# Mutating a nanobody against archaeal Rpo5

Our target is the archaeal DNA-directed RNA polymerase subunit Rpo5: MDVRDHRAVPEHRKMDEEEVEDLLEKFDAGKDDLPKIERTDAALKQMDAEEGDVIEIVRDSPTAGKTNYYRVVVDK

Our starting nanobody, numbered sequentially along its chain, is: QVQLQESGGGLVQPGGSLRLSCAASGSTSGIDYMGWYRQAPGKQRELVAAILGPRVTMYADSVKGRFTISRDNAKNTVYLQMNSLKPEDTAVYYCTADDRKTYTEYWGQGTQVTVSS

Folding the sequences together gives this model.
Amino acid sequence: MDVRDHRAVPEHRKMDEEEVEDLLEKFDAGKDDLPKIERTDAALKQMDAEEGDVIEIVRDSPTAGKTNYYRVVVDK
Amino acid sequence: QVQLQESGGGLVQPGGSLRLSCAASGSTSGIDYMGWYRQAPGKQRELVAAILGPRVTMYADSVKGRFTISRDNAKNTVYLQMNSLKPEDTAVYYCTADDRKTYTEYWGQGTQVTVSS
Repeated sequence: MDVRDHRAVPEHRKMDEEEVEDLLEKFDAGKDDLPKIERTDAALKQMDAEEGDVIEIVRDSPTAGKTNYYRVVVDK
Repeated sequence: QVQLQESGGGLVQPGGSLRLSCAASGSTSGIDYMGWYRQAPGKQRELVAAILGPRVTMYADSVKGRFTISRDNAKNTVYLQMNSLKPEDTAVYYCTADDRKTYTEYWGQGTQVTVSS
């Protein structure tokens, strides 16, 4: 087992266009209102993230159950 | 290291109001998600409200229109204004924060809210 426990790093997933539209409608928000994540962030290394992509971050916490939150990819 | 300290819980009659506060201290520069969960006896901890970044807010359907989350960025403090309280709002309320730099989830000790006639 790798000493870097993968369960300690939350799951990052790139959202598709329809999912992003639904999310922004739910929040009555634009992408600029979301928290940011840099395109070069280590959590995004295994995906082909581009500026403007929205990332869903999912924690499966024994304490809280699933916690979903969202960031938009930016170039520095 | 981040510590979260809740305050403002207590006993209140149905229809009343309470305001919870949660102050974050320590190395807070990476905190971009703060919120409130609650846990009633025998139930799982559930989301009540959260604030993402500067102004995106999320609410559980059961509290929407009655509860308002807000944040004072200068004090690293999040507030939960709870109006029109109902007995089913009775729970321990926990403040939570996530650090985007370390992917660390922080929790407060919890504050009891009891809504009883």

Every structure and outcome here is a computational prediction, and none has been tested by experiment.

## Step 1: Tyr103Trp + Thr104Val

If we apply Tyr103Trp + Thr104Val to the binder, predicted binding stays about flat. Both mutations make CDR3 more hydrophobic, enlarging a ring and replacing a hydroxyl with a methyl group. But the model cannot place the nanobody confidently either before or after, so we have no contacts to interpret. The starting design remains our best so far, which I'll call the incumbent.

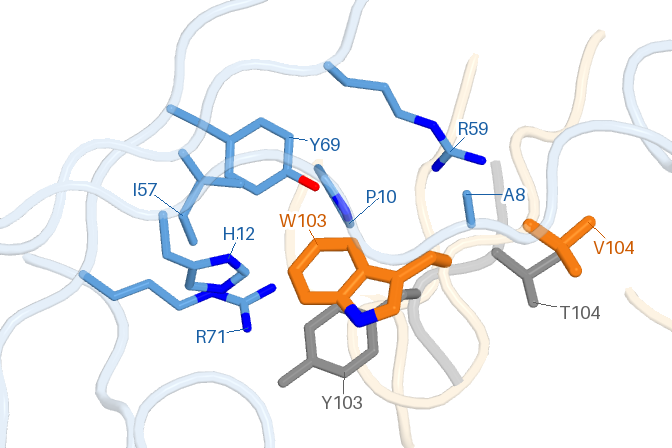
Tyr103Trp + Thr104Val near the target's Pro10, Ile57, Arg59 and Tyr69, with old side chains in gray, new ones in orange and target residues in blue. Dashes in these pictures mark polar contacts in a single prediction; the discussion ignores those that don't recur across predictions.

## Step 2: Val56Phe + Asp98Ile + Tyr103Trp

The modeled complex suggests that Val56Phe + Asp98Ile + Tyr103Trp tightens binding, and this variant becomes the incumbent. Now we have a pose to look at. In CDR2, Phe56 settles into a largely hydrophobic patch formed by the target's Leu23, Phe27, Ala29, Asp33, Leu34 and Tyr70.

In CDR3, Ile98 rests on the target's Tyr69, plausibly a better neighbor for that ring than a charged aspartate. Trp103 lies across the target's Pro10, Ile57 and Tyr69, and its backbone hydrogen-bonds to Arg59. We can't divide the credit, although tryptophan also featured in step 1 without producing a pose.

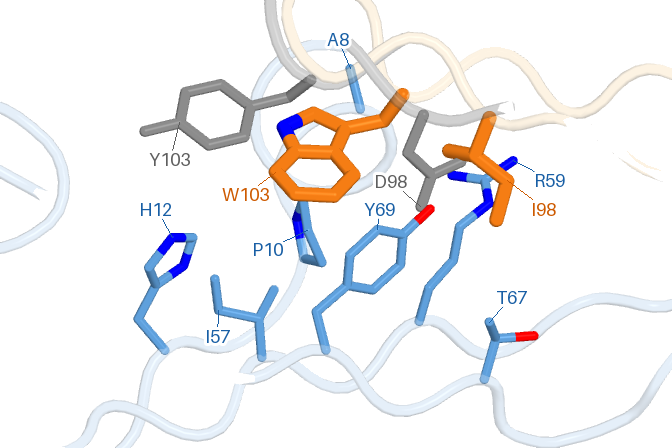
Tyr103Trp and Asp98Ile beside the target's Pro10, Ile57, Arg59 and Tyr69.

## Step 3: Gly53Ile + Phe56Tyr + Tyr59Ile

The binder bearing Gly53Ile + Phe56Tyr + Tyr59Ile is predicted to stick far worse than the incumbent. No reliable pose survives these CDR2 changes. Gly53 only grazes the target's Pro35 in the incumbent, and Tyr59 only grazes its Phe27. Isoleucine at 53 might strain the loop, or the new hydroxyl at 56 might be unwelcome among hydrophobic neighbors, but we can't separate those possibilities.

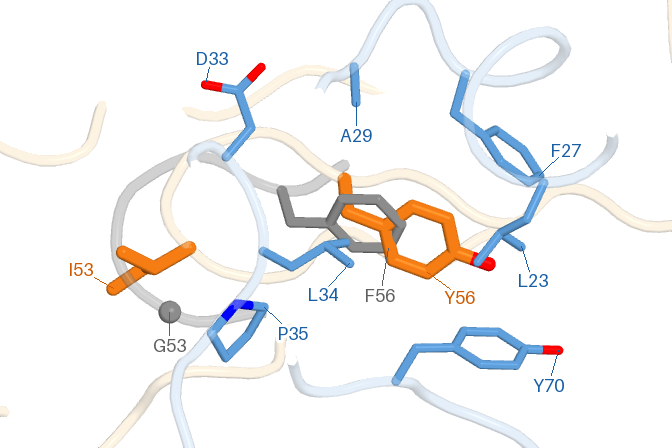
Phe56Tyr and Gly53Ile with the target's Phe27, Leu34, Pro35 and Tyr70.

## Step 4: Leu52Tyr

The Leu52Tyr complex is computed to bind less tightly than the incumbent. Locally, that may surprise you. Tyrosine keeps this CDR2 position's packing against the target's Pro35, Tyr69 and Tyr70, and adds hydrogen bonds to Arg71 and the Tyr70 backbone.

But look farther along the binder. Although Pro54 and Glu105 gain some packing, Met58 leaves the target's Tyr70, and Arg55 and Lys64 lose hydrogen bonds to the backbone of the target's Asp32 and Lys26, respectively. My inference is that the larger ring displaces its neighbors. We keep leucine.

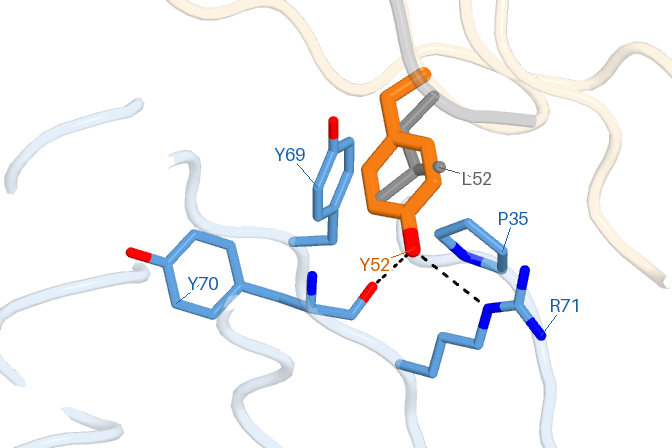
Leu52Tyr against the target's Pro35, Tyr69, Tyr70 and Arg71.

## Step 5: Arg55His + Ile98Ala

If we introduce Arg55His + Ile98Ala, expected binding goes down. The incumbent's Arg55, in CDR2, forms a salt bridge with the target's Asp33 and a hydrogen bond to its Asp32 backbone. Histidine, shorter and mostly neutral, merely leans on Asp33. Meanwhile Ala98 still touches the target's Tyr69, but has less surface to offer than isoleucine. Either loss could matter, and neither mutation is kept.

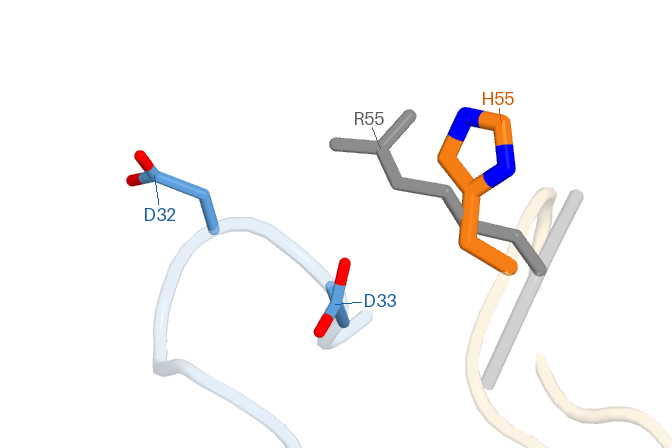
Arg55His next to the target's Asp32 and Asp33.

## Step 6: Gly53Asn + Phe56Ala + Ile98Val

The model suggests that Gly53Asn + Phe56Ala + Ile98Val greatly loosens binding. It can no longer settle on a placement. Alanine removes the ring that fills the patch around the target's Phe27 and Leu34, valine trims the side chain resting on Tyr69, and asparagine replaces a flexible glycine near Pro35. An emptied patch is a natural suspect, though nothing here isolates it.

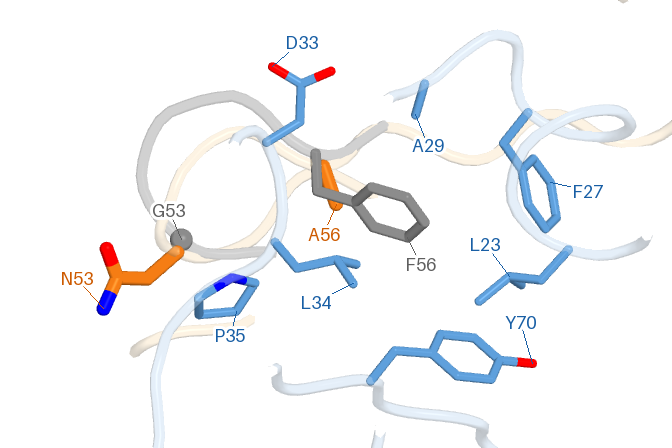
Phe56Ala and Gly53Asn laid onto the earlier design's pose, near the target's Phe27, Leu34 and Pro35.

## Step 7: Thr57Arg

The binder carrying Thr57Arg is predicted to stick better, and it takes over as the incumbent. The local contacts don't explain why: threonine and arginine alike only brush the target's Phe27 from this CDR2 position. The new packing is far away, between the binder's Glu105 and the target's Arg59. Added positive charge may suit this acidic target, but that is conjecture.

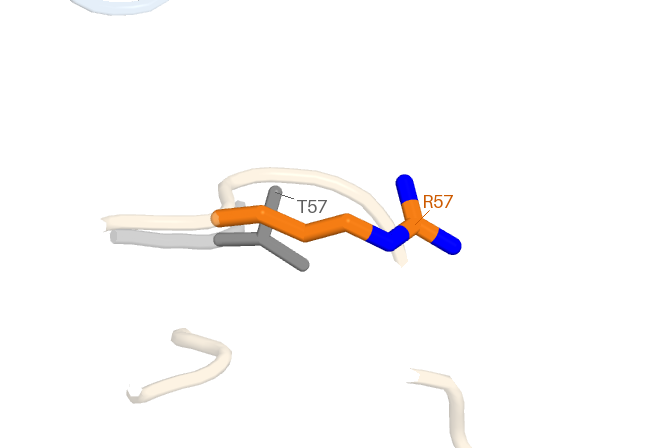
Thr57Arg, with no target residue close enough to be drawn.

## Step 8: Arg55Lys + Phe56Leu + Lys101Gln

The complex with Arg55Lys + Phe56Leu + Lys101Gln is modeled as binding less tightly than the incumbent, which stays. Lys55 preserves the salt bridge to the target's Asp33 but loses the hydrogen bond to its Asp32 backbone. Leu56 reaches just Phe27 and Leu34 on the target, giving up Leu23, Ala29 and a backbone hydrogen bond with Asp33. Position 101, in CDR3, makes no lasting contact either way.

The binder's Leu52 also leaves the target's Pro35, and Met58 leaves Tyr70. CDR3 gains some contacts, but apparently too little to offset a looser CDR2.

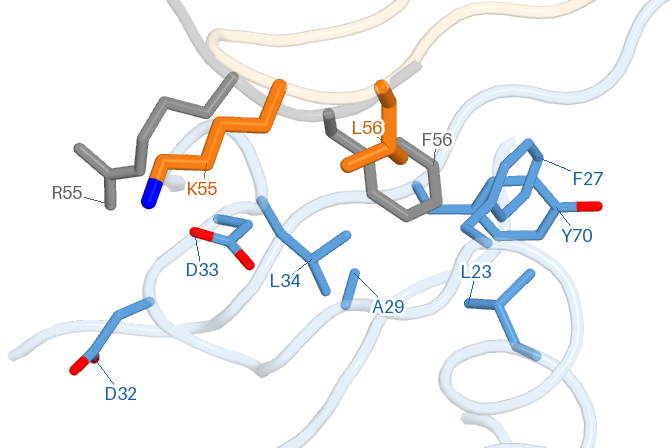
Phe56Leu and Arg55Lys facing the target's Phe27, Asp32, Asp33 and Leu34.

## Step 9: Phe56Leu

If we make Phe56Leu on its own, predicted binding drops sharply. Of the patch that phenylalanine covers, leucine retains only the target's Phe27. The binder's Leu52 and Met58 again lose packing, and Arg55 loses its hydrogen bond to the target's Asp32 backbone. Here we can assign the cause to a single mutation. In this incumbent, the ring seems to hold the surrounding loop against the target, so we keep it.

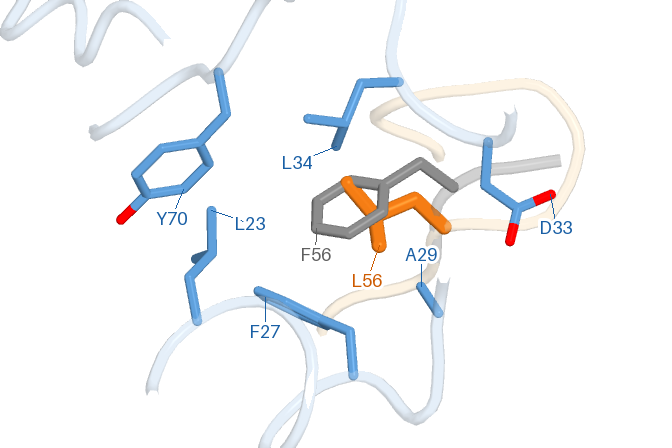
Phe56Leu amid the target's Leu23, Phe27, Ala29 and Leu34.

## Step 10: Pro54Asn + Arg55Lys + Phe56Leu

The modeled complex indicates that Pro54Asn + Arg55Lys + Phe56Leu loosens binding relative to the incumbent. Asn54 just reaches the target's Asp33, where proline makes no steady contact. Lys55 touches Asp33 without a salt bridge, and Leu56 covers a reduced patch of Phe27, Asp33 and Leu34.

In CDR3, the binder's Arg100 escapes a close approach to the target's like-charged Arg71, and its backbone hydrogen-bonds to that residue. That may soften the loss, but the incumbent stands.

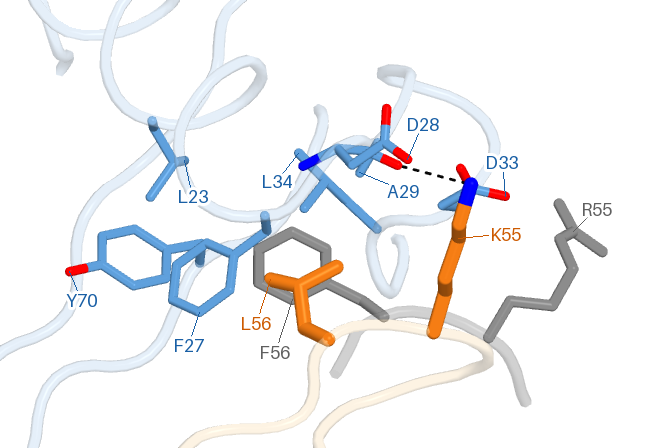
Phe56Leu and Arg55Lys alongside the target's Phe27, Asp28, Asp33 and Leu34.

## Step 11: Tyr33Arg + Phe56Tyr

The binder with Tyr33Arg + Phe56Tyr is expected to stick much worse than the incumbent. Its placement becomes uncertain. Tyr33, in CDR1, had been lying against the target's Tyr69, and arginine puts a charge in place of that ring. Tyrosine at 56 again accompanies a lost pose, as in step 3, but in both cases other mutations could share the blame.

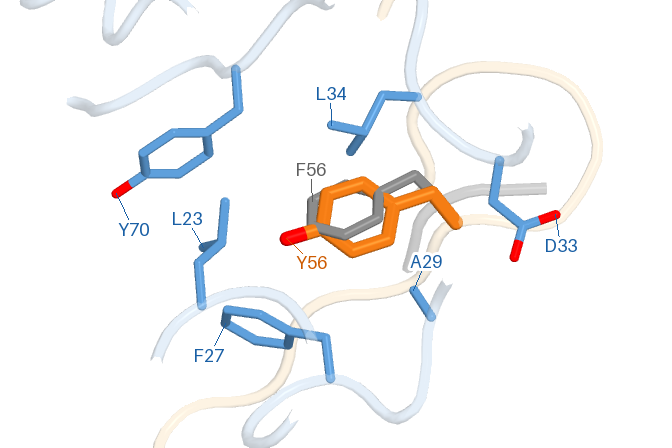
Phe56Tyr among the target's Leu23, Phe27, Leu34 and Tyr70.

## Step 12: Phe56His

The Phe56His complex is predicted to bind far less tightly than the incumbent. This mutation alone is enough to leave the model without a trustworthy pose. Histidine is flat and aromatic, but smaller and much more polar than phenylalanine. I infer that the patch around the target's Leu23, Phe27 and Leu34 needs hydrophobic surface, which a ring does not guarantee.

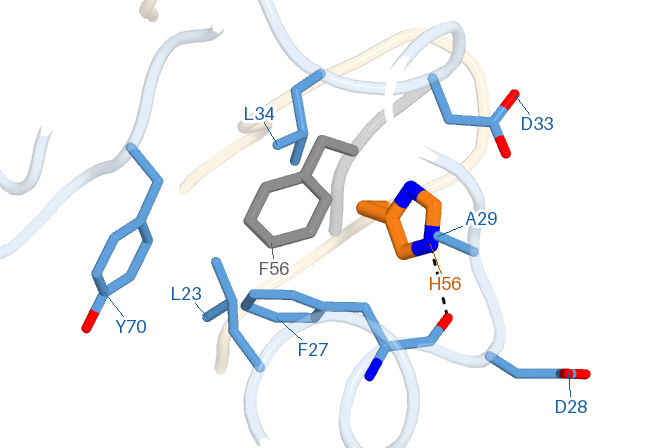
Phe56His with the target's Leu23, Phe27, Ala29 and Leu34.

## Step 13: Pro54Ser + Arg55Val + Trp103Tyr

If we apply Pro54Ser + Arg55Val + Trp103Tyr, computed binding goes down. Ser54, like proline, finds no steady partner, and Val55 gives up the salt bridge and hydrogen bond at the target's Asp33 and Asp32. Tyr103 keeps its contact with the target's Pro10 and its backbone bond to Arg59, but trades Ile57 and Tyr69 for packing and a hydrogen bond at His12. Both loops lose something plausibly useful, and we carry none of this forward.

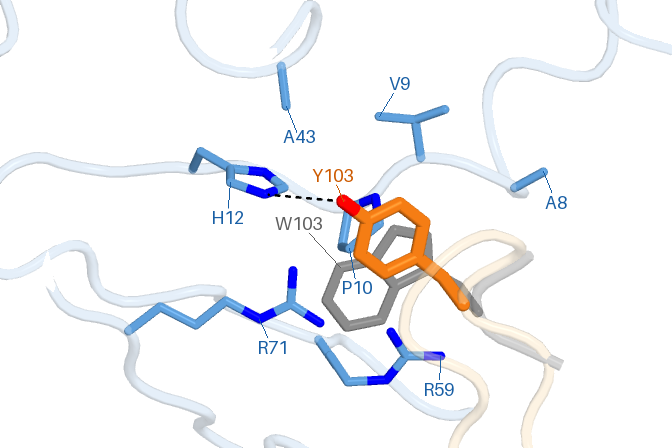
Trp103Tyr near the target's Pro10, His12 and Arg59.

## Step 14: Tyr33Trp

The model suggests that Tyr33Trp loosens binding compared with the incumbent. Tryptophan sits against the target's Tyr69 just as tyrosine does, and the binder's Trp103 even gains packing on the target's Arg59. The contacts don't account for the decline. Perhaps the bigger ring fits awkwardly in CDR1; in any case, it finds no new partner, and we set it aside.

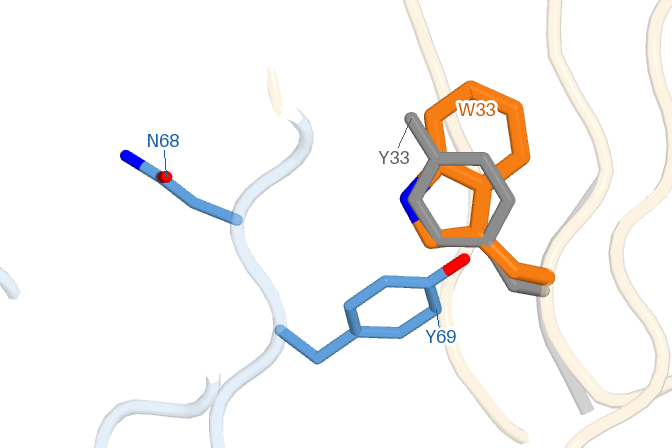
Tyr33Trp beside the target's Asn68 and Tyr69.

## Step 15: Arg55Lys + Phe56Leu

The binder bearing Arg55Lys + Phe56Leu is predicted to stick worse than the incumbent, which remains in place. Lys55 makes no salt bridge, Leu56 holds only the target's Phe27 and Leu34, and the binder's Leu52 and Met58 lose packing.

Still, the setback is milder than in step 9, so lysine appears to cushion the leucine mutation. The reason may lie around the target's Arg71, which now hydrogen-bonds to the binder's Tyr33 and Arg100 backbone while the like-charge encounter disappears.

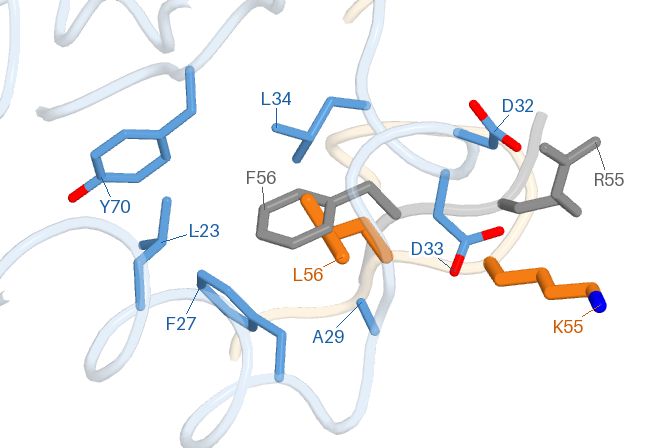
Phe56Leu and Arg55Lys by the target's Phe27, Asp32, Asp33 and Leu34.

## Step 16: Phe56Ile + Arg57Glu + Glu105Gly

The complex with Phe56Ile + Arg57Glu + Glu105Gly is computed to bind far less tightly than the incumbent. We lose the pose, and every mutation is a suspect. Ile56 replaces the broad ring with a smaller, branched side chain, and Glu57 reverses the charge gained in step 7. Gly105 removes a CDR3 side chain that forms a salt bridge with the target's Arg59 and a hydrogen bond to its Ser61.

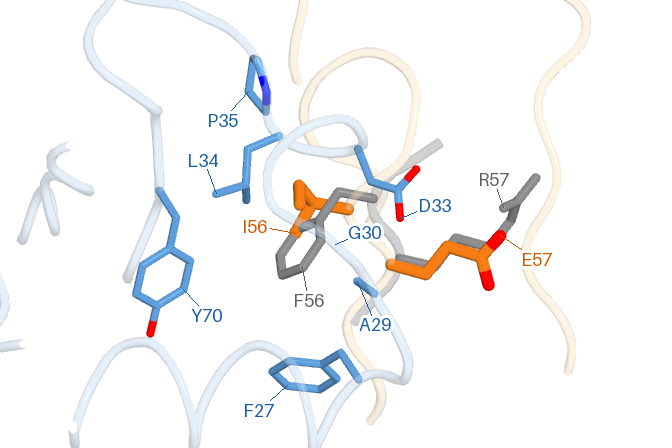
Phe56Ile and Arg57Glu laid onto the earlier design's pose, near the target's Phe27, Asp33 and Leu34.

## Step 17: Pro54Asn + Phe56Leu + Arg100Leu

If we introduce Pro54Asn + Phe56Leu + Arg100Leu, predicted binding goes up, and we have a new incumbent. Leu56 still covers only the target's Phe27 and Leu34, so what might compensate? Asn54, with a backbone NH that proline lacks, now makes a backbone-to-backbone hydrogen bond with the target's Asp33, as Phe56 used to do.

Leu100 gives up arginine's hydrogen bond to the target's Lys36 backbone, but also removes the positive charge beside Arg71. It nestles against the target's Pro35, Tyr69 and Arg71, with a backbone hydrogen bond to the last.

Other contacts shift too. The binder's Asp32 exchanges a salt bridge with Arg71 for packing on Pro35, and Arg55 moves its hydrogen bond from the target's Asp32 backbone to that of Asp28. Leu100 is an attractive explanation, since the similar combination in step 10 lacks it, but that variant also differs at position 55.

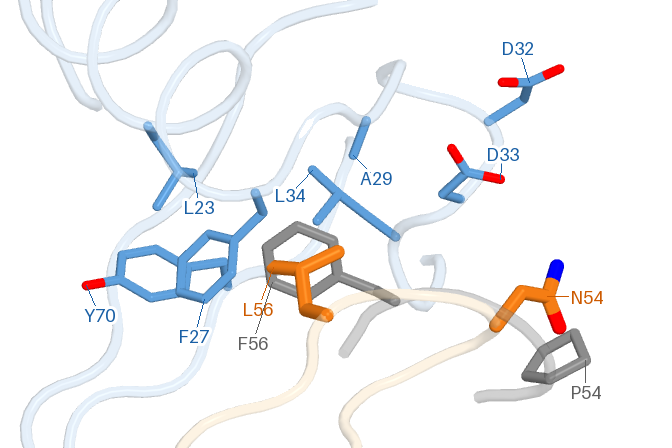
Phe56Leu and Pro54Asn with the target's Phe27, Asp32, Asp33 and Leu34.

## Step 18: Tyr33Phe + Arg55Lys

The modeled complex suggests that Tyr33Phe + Arg55Lys tightens binding, and both mutations are kept. Phe33 sheds a hydroxyl and stays against the target's Tyr69. Lys55 retains the hydrogen bond to the target's Asp28 backbone and lies along Asp28, Ala29 and Asp33, though arginine's salt bridge with Asp28 is gone. These contacts don't clearly explain the gain, and we can't say which mutation supplies it.

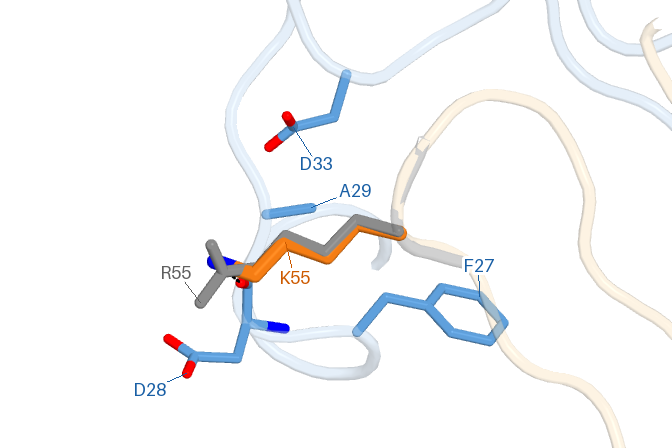
Arg55Lys against the target's Asp28, Ala29 and Asp33.

## What the predictions favor for Rpo5

The design from step 18 is our overall best: QVQLQESGGGLVQPGGSLRLSCAASGSTSGIDFMGWYRQAPGKQRELVAAILGNKLRMYADSVKGRFTISRDNAKNTVYLQMNSLKPEDTAVYYCTAIDLKTWTEYWGQGTQVTVSS

It carries Tyr33Phe + Pro54Asn + Arg55Lys + Val56Leu + Thr57Arg + Asp98Ile + Arg100Leu + Tyr103Trp. It is predicted to bind far better than the starting nanobody, with moderate confidence in the interface.

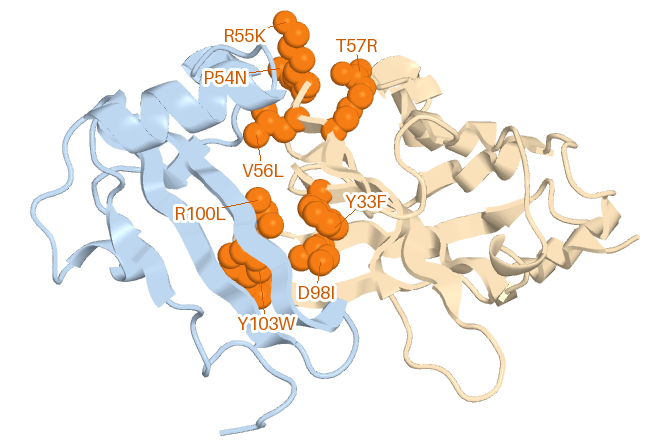
The whole final complex, with the target in pale blue, the binder in pale orange and side chains that differ from the start as orange spheres.

So what should you take away? The predictions favor hydrophobic side chains around the target's Tyr69, supplied by the binder's Phe33, Leu52, Ile98, Leu100 and Trp103. Bigger is not always better: tryptophan at 33 and tyrosine at 52 each lower predicted binding.

They also favor a hydrophobic residue at binder position 56, against the target's Phe27 and Leu34. Phenylalanine suits the earlier designs, while leucine comes out ahead only in the company of Asn54 and Leu100.

Around that core, the favored designs have arginine or lysine at binder position 55, near the target's Asp28 and Asp33, and arginine at 57, for reasons that remain unclear. The binder's Glu105 pairs with the target's Arg59, and the backbones of Asn54, Leu100 and Trp103 hydrogen-bond to its Asp33, Arg71 and Arg59, respectively.

The predictions argue against histidine at 56 and, less directly, against tyrosine or alanine there, replacing Gly53, or putting a positive charge beside the target's Arg71.